A binder for this site has to cover exposed leucine, isoleucine and phenylalanine side chains while accommodating the acidic residues and polar loop backbone right beside them. The target is a bacterial YCII-related domain-containing protein, and the binder is a nanobody. None of these nanobodies has been made or assayed; their structures and binding effects are all predictions.

Target sequence: MKKYIFITPEGNTTAPNGDEVENMQVIGIVEEVADENEALKKLLLENDWIFDTEFNIAEFICHEII

Starting nanobody: QVQLVESGGGVVQPGRSLRLSCAASGFTFRLYPMGWYRQAPGKQRELVASISPFDIRINYADSVKGRFTISRDNSKNTMYLQMNSLKPEDTAVYYCARSKRGARITTYEYDYWGQGTQVTVSS

Predicted complex (target, then binder):
């Protein structure tokens, strides 16, 4: 069983100089899953709020972590 | 090139069933919320049913609850609408649609639509 982190390049933050900059945002971490597809399913089940955001699930980046 | 192609429409008697299919291509089907819409002559297009990735959120119009079932098969890149106990008021062109944003399955921000398939329920 593996552990995954989901991040998105979608969204902006304000730098100290006032500029809007694109920022990688952490969506969540899921554990005890076999692969990335099961990880995404578990992420969505545990984080139902994602369906109420403007984030595009297809843009999520998935990384295995230790 | 995103393509959505509906099929399975036809003319049926009241009380009968039809199954609509929406064959999808040109995008990662399993990651997008999808929906069925319909438009009767002289009326605005209305949501019939929607389904999220992994079937976590499924929504139906009140007029079809208990009669219609939305489903998807990611191995075939195909969404379905099983329509049971059909009524004359179900007569419409039925469209499949892909959500522009994966987060709002009841939102009206759909960016790709099929050409539609006619369903006619009459004696």
């Amino acid at each position: 069983m593996k552990k995954y982190i989901f991040i998105t390049p979608e969204g902006n933050t304000t730098a100290p100089n006032g500029d809007e900059v694109e920022n990688m945002q952490v969506i969540g971490i899921v554990e005890e899953v076999a692969d990335e597809n099961e990880a995404l399913k578990k992420l969505l089940l545990e984080n139902d709020w994602i369906f109420d955001t403007e984030f595009n699930i297809a843009e999520f980046i998935c990384h295995e972590i230790i | 090139q995103v393509q959505l192609v509906e099929s399975g429409g036809g003319v049926v008697q009241p009380g009968r069933s039809l199954r609509l299919s929406c064959a999808a291509s040109g995008f990662t089907f399993r990651l997008y919320p999808m929906g069925w819409y319909r438009q009767a002559p002289g009326k605005q297009r209305e949501l019939v049913a929607s389904i999220s990735p992994f079937d976590i959120r499924i929504n139906y119009a009140d007029s079809v609850k208990g009669r219609f079932t939305i489903s998807r098969d990611n191995s075939k890149n195909t969404m379905y609408l099983q329509m049971n106990s059909l009524k004359p008021e179900d007569t419409a062109v039925y469209y499949c649609a892909r959500s522009k944003r994966g987060a709002r399955i009841t939102t009206y921000e759909y960016d790709y639509w099929g050409q539609g398939t006619q369903v006619t329920v009459s004696s």

Numbering runs sequentially along each chain, without an antibody scheme. Each candidate mutates the template, the best design so far.

## Candidate 1: charges in CDR2

The mutations are I56→E and R57→H. Binder I56 rests against target L44, L45 and F51, while binder R57 contacts target F51 and forms salt bridges with D48 and D52. The predicted effect is strongly negative. No reliable binding pose emerges, probably because a carboxylate meets a hydrophobic patch just as the salt bridges lose their cation.

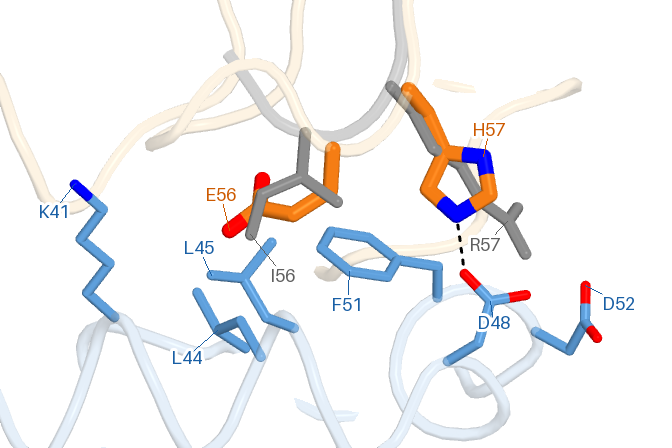
I56→E and R57→H, with old side chains gray, new ones orange, and target residues including L44, F51 and D52 blue. Only one of the repeated predictions is pictured each time, with dashes for its possible hydrogen bonds; the text goes by what most predictions agree on, which may be fewer bonds.

## Candidate 2: smaller residues in CDR3

R101→G removes a side chain lying against target E54, and T107→S trims one with no steady partner. The predicted effect is positive, and this becomes the template. Binder G101 and K100 make backbone hydrogen bonds to target I57 and N56, respectively, and binder S107 bonds to target E54. Removing the arginine may let CDR3 settle closer, though the mutations are not separated.

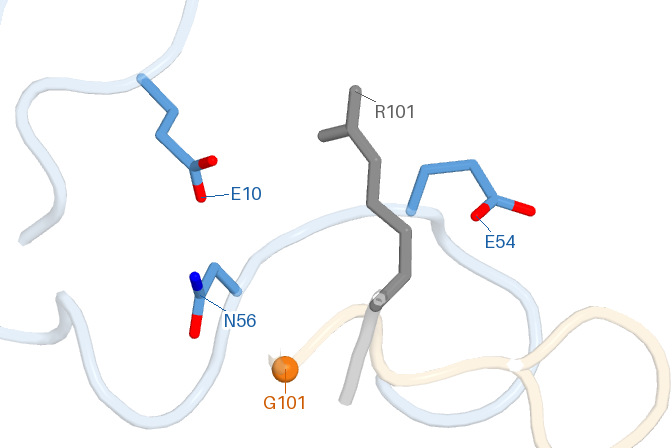
R101→G beside target E10, E54 and N56.

## Candidate 3: a hydroxyl and an isomer

A103→S accompanies I105→L. Binder A103 touches target I50 and I57 and pairs backbones with F55; binder I105 grazes target F51. The predicted effect is about neutral, so the template stays. S103 hydrogen-bonds to the backbone of target F51 and T53, but binder G101 and R104 lose backbone bonds, suggesting an even trade.

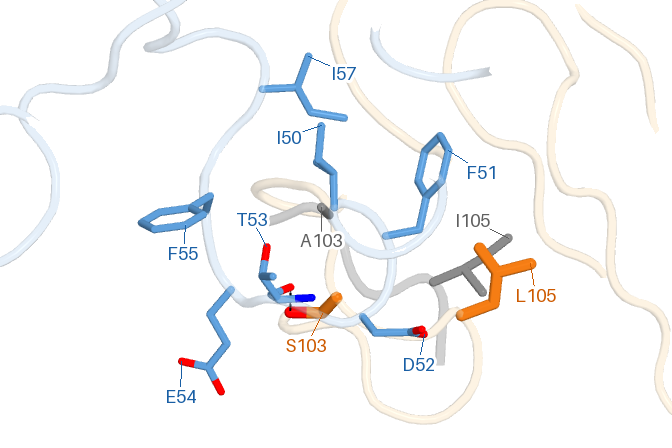
A103→S and I105→L near target I50, F51, T53 and I57.

## Candidate 4: two amides

K100→Q and G101→N alter the residues bonded to target N56 and I57. The prediction hardly moves, and neither is kept. Both lose steady contact, while binder S52 regains target F51 and binder R57 regains its salt bridge to target D52, which may compensate.

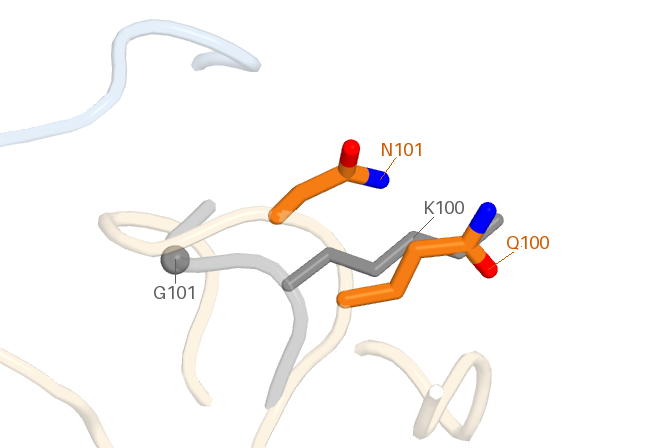
K100→Q and G101→N, with the old binder laid onto the new pose.

## Candidate 5: positions 30 and 101

R30→S removes a hydrogen-bond donor to target N37, and G101→A adds a methyl where the backbone pairs with target I57. Together they have a negative predicted effect. Neither new residue holds a steady contact. Since asparagine at 101 gives up the same bond in a neutral candidate, losing R30 may contribute.

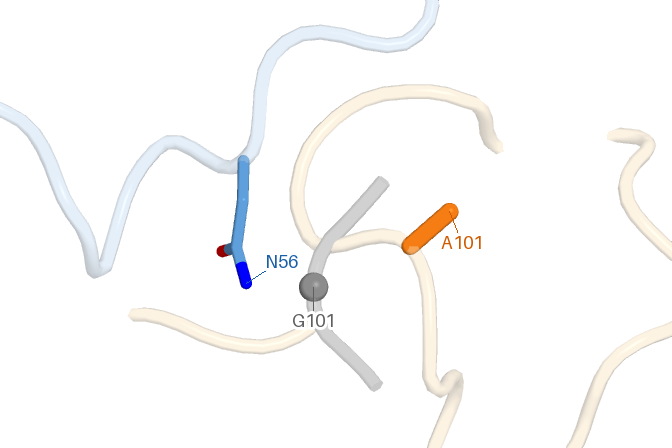
G101→A beside target N56.

## Candidate 6: two glutamates

D55→E and Y108→E change binder residues with no steady target contact. Here the predicted effect is positive, and both enter the template. Neither glutamate engages the target. Binder S52, P53 and R57 gain contacts with target F51, I57 and D52, respectively, while the hydrogen bonds from binder K100, G101 and S107 disappear. An indirect shift favoring CDR2 is plausible.

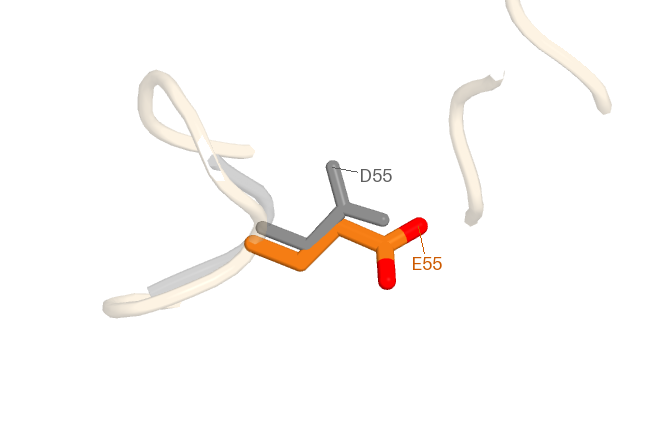
D55→E, with no target residue close enough to draw.

## Candidate 7: positions 56 and 104

I56→T changes the residue covering target L44, L45 and F51. R104→Y replaces one that bonds to the backbone of target D52 and T53 and forms a salt bridge with E54. The result is a large negative predicted effect. T56 retains only target L45, Y104 lies against target F51, and binder A103 loses its contacts. Both hydrophobic cover and polar anchoring appear to suffer.

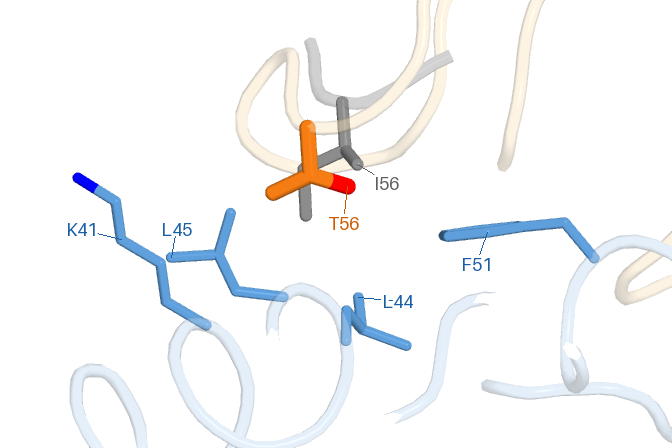
I56→T among target K41, L44, L45 and F51.

## Candidate 8: another ring, another cation

F54→H comes with R104→K. Binder F54 nestles among target N37, L40, K41 and L44, while binder R104 holds target D52 through E54. The predicted effect is sharply negative. The complex has no dependable pose. Histidine is probably too polar for this helical surface, and lysine offers fewer hydrogen bonds than arginine.

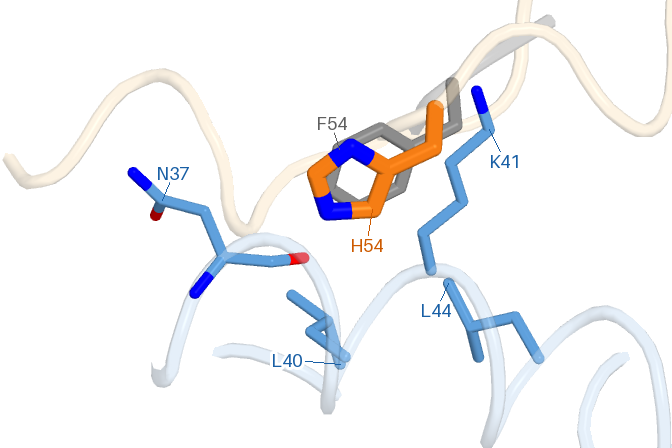
F54→H among target N37, L40, K41 and L44.

## Candidate 9: leucine and proline

F54→L takes the ring off that same helix, and K100→P replaces a residue brushing target N56. This pair is strongly negative in the prediction, with no trustworthy pose. Two setbacks involving binder F54 suggest that its phenyl ring matters, although proline could independently distort CDR3.

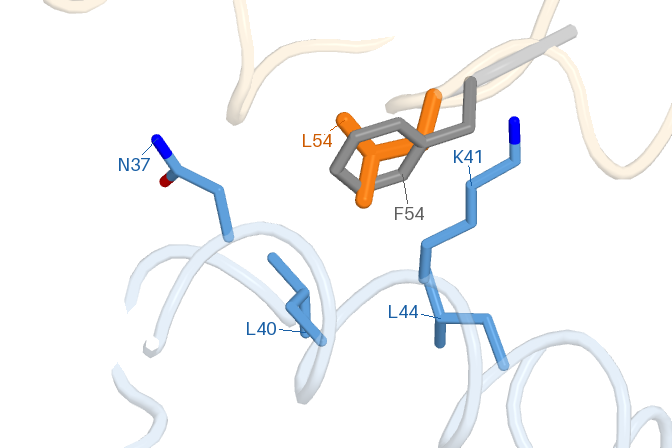
F54→L facing target N37, L40, K41 and L44.

## Candidate 10: positions 101 and 108

G101→R is paired with E108→G. The glycine skims target F55, N56 and I57; the glutamate has no steady partner. The predicted effect is negative. R101 only grazes target E10 and E54, and binder R104 loses its backbone bond to target T53, perhaps because the added bulk displaces the loop.

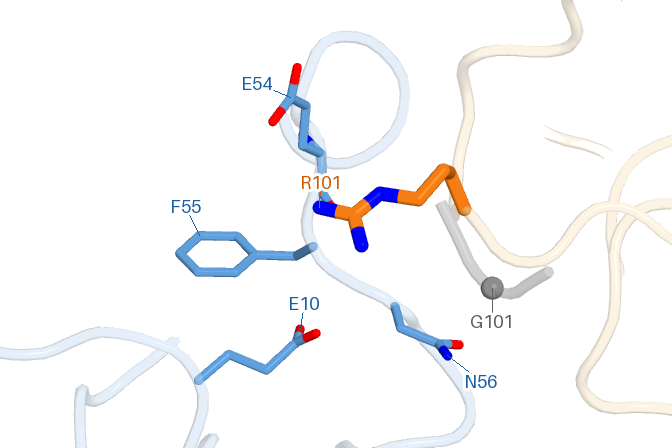
G101→R near target E10, E54, F55 and N56.

## Candidate 11: the base of CDR3

Y110→F and D111→G remove a hydroxyl and a charge from positions without steady target contact. Their predicted effect is positive, and both are carried forward. Neither new residue engages the target, but binder A103 adds packing with target F51 and a backbone bond to T53, which binder R104 now also rests against. The loop's base may be helping its tip to seat.

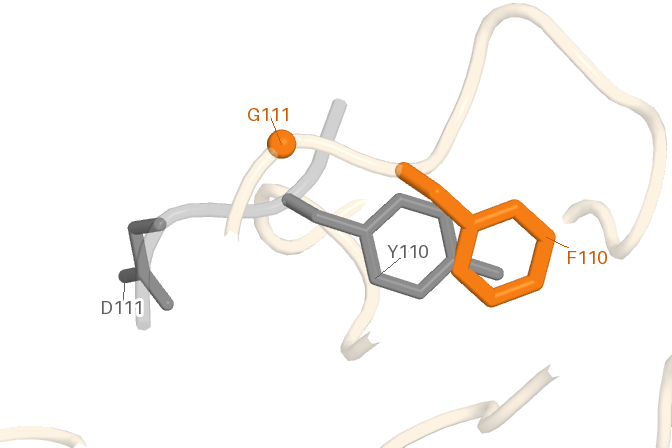
Y110→F and D111→G, with no target residue close enough to draw.

## Candidate 12: added polarity

The mutations are A103→S and F110→E. Binder A103 sits against target I50, F51 and I57, whereas binder F110 lacks a steady partner. The prediction comes out negative. S103 preserves the packing but loses the backbone bond to target T53, and binder R104 loses its bond to target D52. Serine appears earlier in a neutral candidate, so E110 may share responsibility.

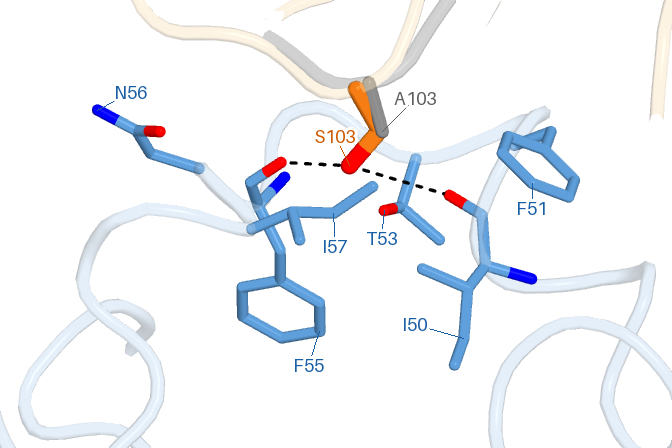
A103→S among target I50, F51, T53, F55 and I57.

## Candidate 13: an acid and a base

Y32→D shortens a residue resting on target A58, and G102→R enlarges one lightly touching target T53 through F55. A strongly negative predicted effect follows. D32 scarcely reaches target A58, R102 lies against target E54, and binder A103 loses its bond to target T53. Lost aromatic packing and a crowded loop are both plausible causes.

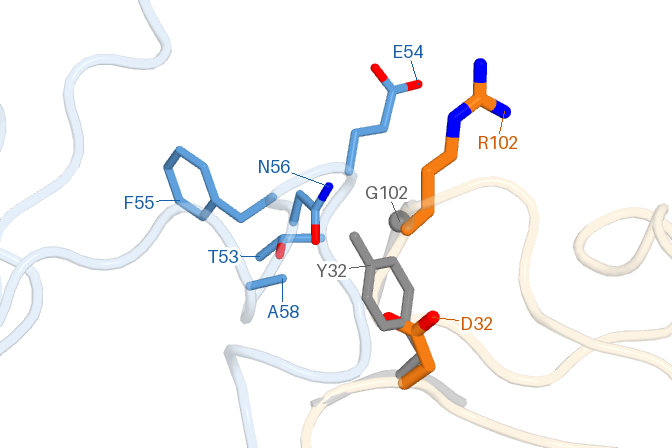
Y32→D and G102→R near target T53, E54 and A58.

## Candidate 14: replacing two glycines

G101→R and G111→L add bulk, the first where the binder skims target F55 through I57, the second where it has no steady contact. The effect is predicted to be negative. R101 brushes target E54 and N56, L111 finds no partner, and other contacts persist. The contacts do not explain this result.

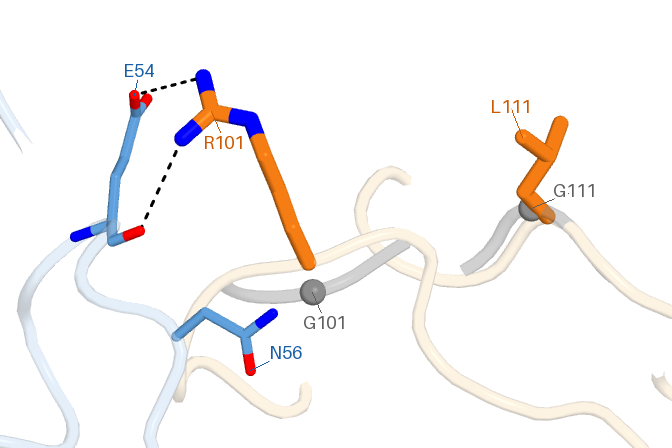
G101→R and G111→L, with target E54 and N56.

## Candidate 15: positions 55 and 101

E55→G removes an unpartnered binder side chain, while G101→R replaces the glycine skimming the target loop. The predicted effect is negative. R101 forms a salt bridge with target E10 and contacts N56, but binder A103 loses its backbone bond to target T53. The new ion pair may not repay the disturbance to the loop.

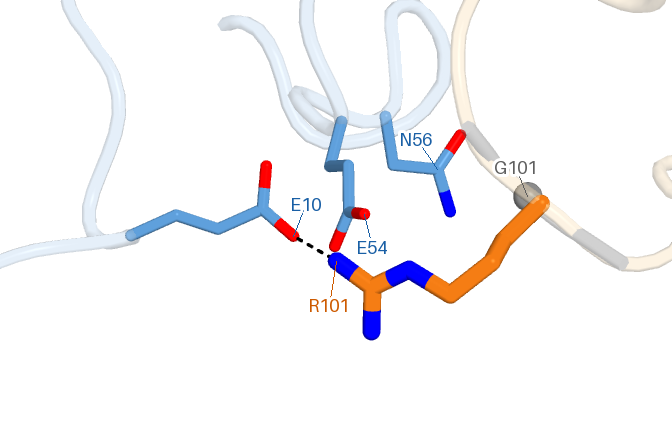
G101→R beside target E10, E54 and N56.

## Candidate 16: branching and charge

L31→I reshapes a contact with target A58, and E109→N removes a negative charge near target E54. On balance, the predicted effect is negative. I31 still touches target A58 and the like-charge pairing is gone, but so is the bond between binder A103 and target T53. A shifted loop may outweigh the electrostatic relief.

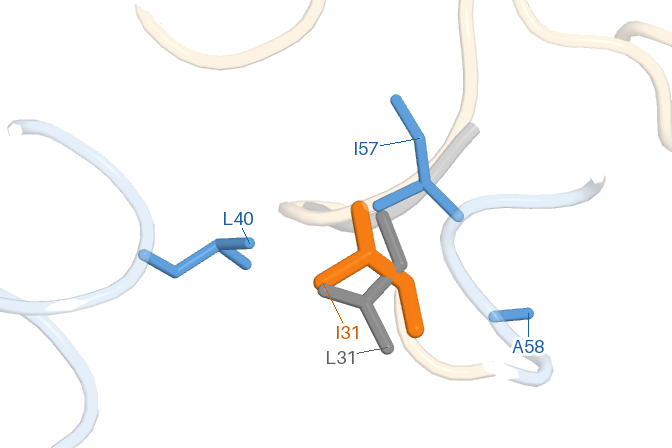
L31→I near target L40, I57 and A58.

## Candidate 17: replacing two arginines

R30→L and R104→H replace the partners of target N37 and of target D52 through E54. The prediction is negative. L30 merely grazes target N37 and L40. H104 bonds to the target backbone from F51 to T53 but forms no salt bridge, suggesting that extra hydrogen bonds do not replace what the arginines supply.

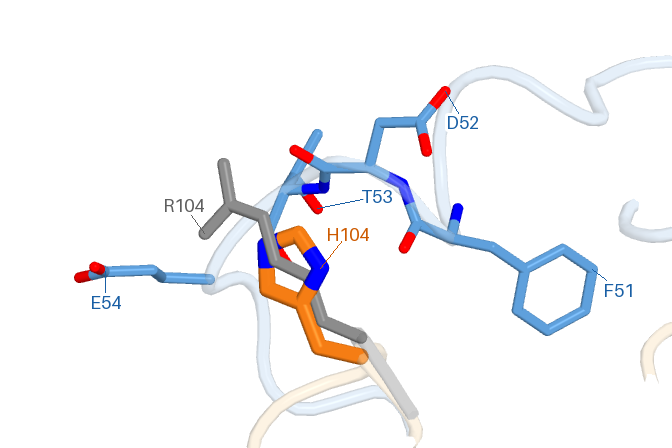
R104→H along target F51, D52, T53 and E54.

## Candidate 18: aromatics in CDR3

G102→W and R104→Y place rings where glycine skims target T53 through F55 and arginine grips D52 through E54. Their combined predicted effect is negative. W102 reaches target F51 and Y104 hydrogen-bonds to target E54, but binder A103 leaves target I50 and F51. The rings seem to displace better-fitting contacts.

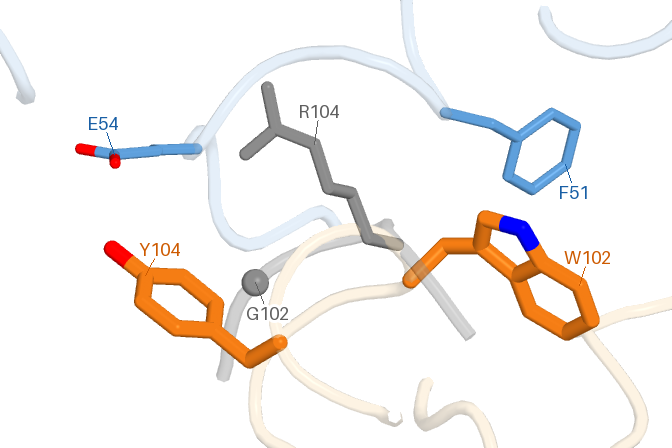
G102→W and R104→Y near target F51 and E54, with the old binder laid onto the new pose.

## The resulting design

Candidate 11 is the best overall, with a large positive predicted effect relative to the start. It carries D55→E, R101→G, T107→S, Y108→E, Y110→F and D111→G.

Final nanobody: QVQLVESGGGVVQPGRSLRLSCAASGFTFRLYPMGWYRQAPGKQRELVASISPFEIRINYADSVKGRFTISRDNSKNTMYLQMNSLKPEDTAVYYCARSKGGARITSEEFGYWGQGTQVTVSS

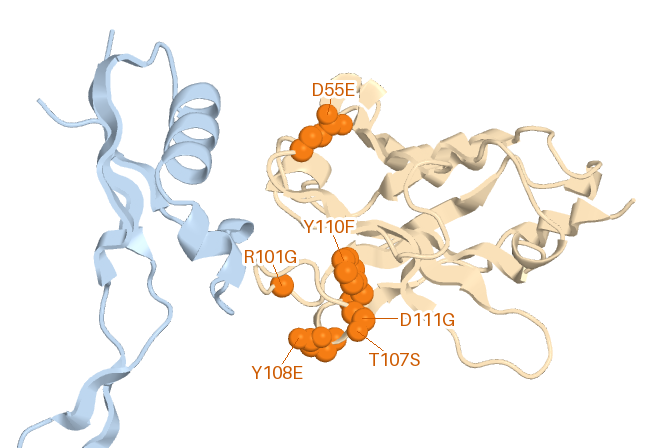
The whole final complex, with the target pale blue, the binder pale orange and side chains that differ from the start as orange spheres.

## What this target wants

The predictions favor hydrophobic F54 and I56 on the binder against the target's helices, with binder R57 reaching target D48 and D52. In CDR1, they favor R30 bonding to target N37, and L31 and Y32 covering target A58. In CDR3, they favor small residues at 101 to 103, apparently allowing backbone pairing with target T53 and F55, followed by an arginine at 104 for target E54.

Because the mutations come in pairs, these individual preferences remain inferences. The predicted gains come from changes around the main contacts. Polar replacements at binder 54 or 56, arginine at 101, bulk at 102 and replacement of R104 all accompany negative predicted effects and are best avoided.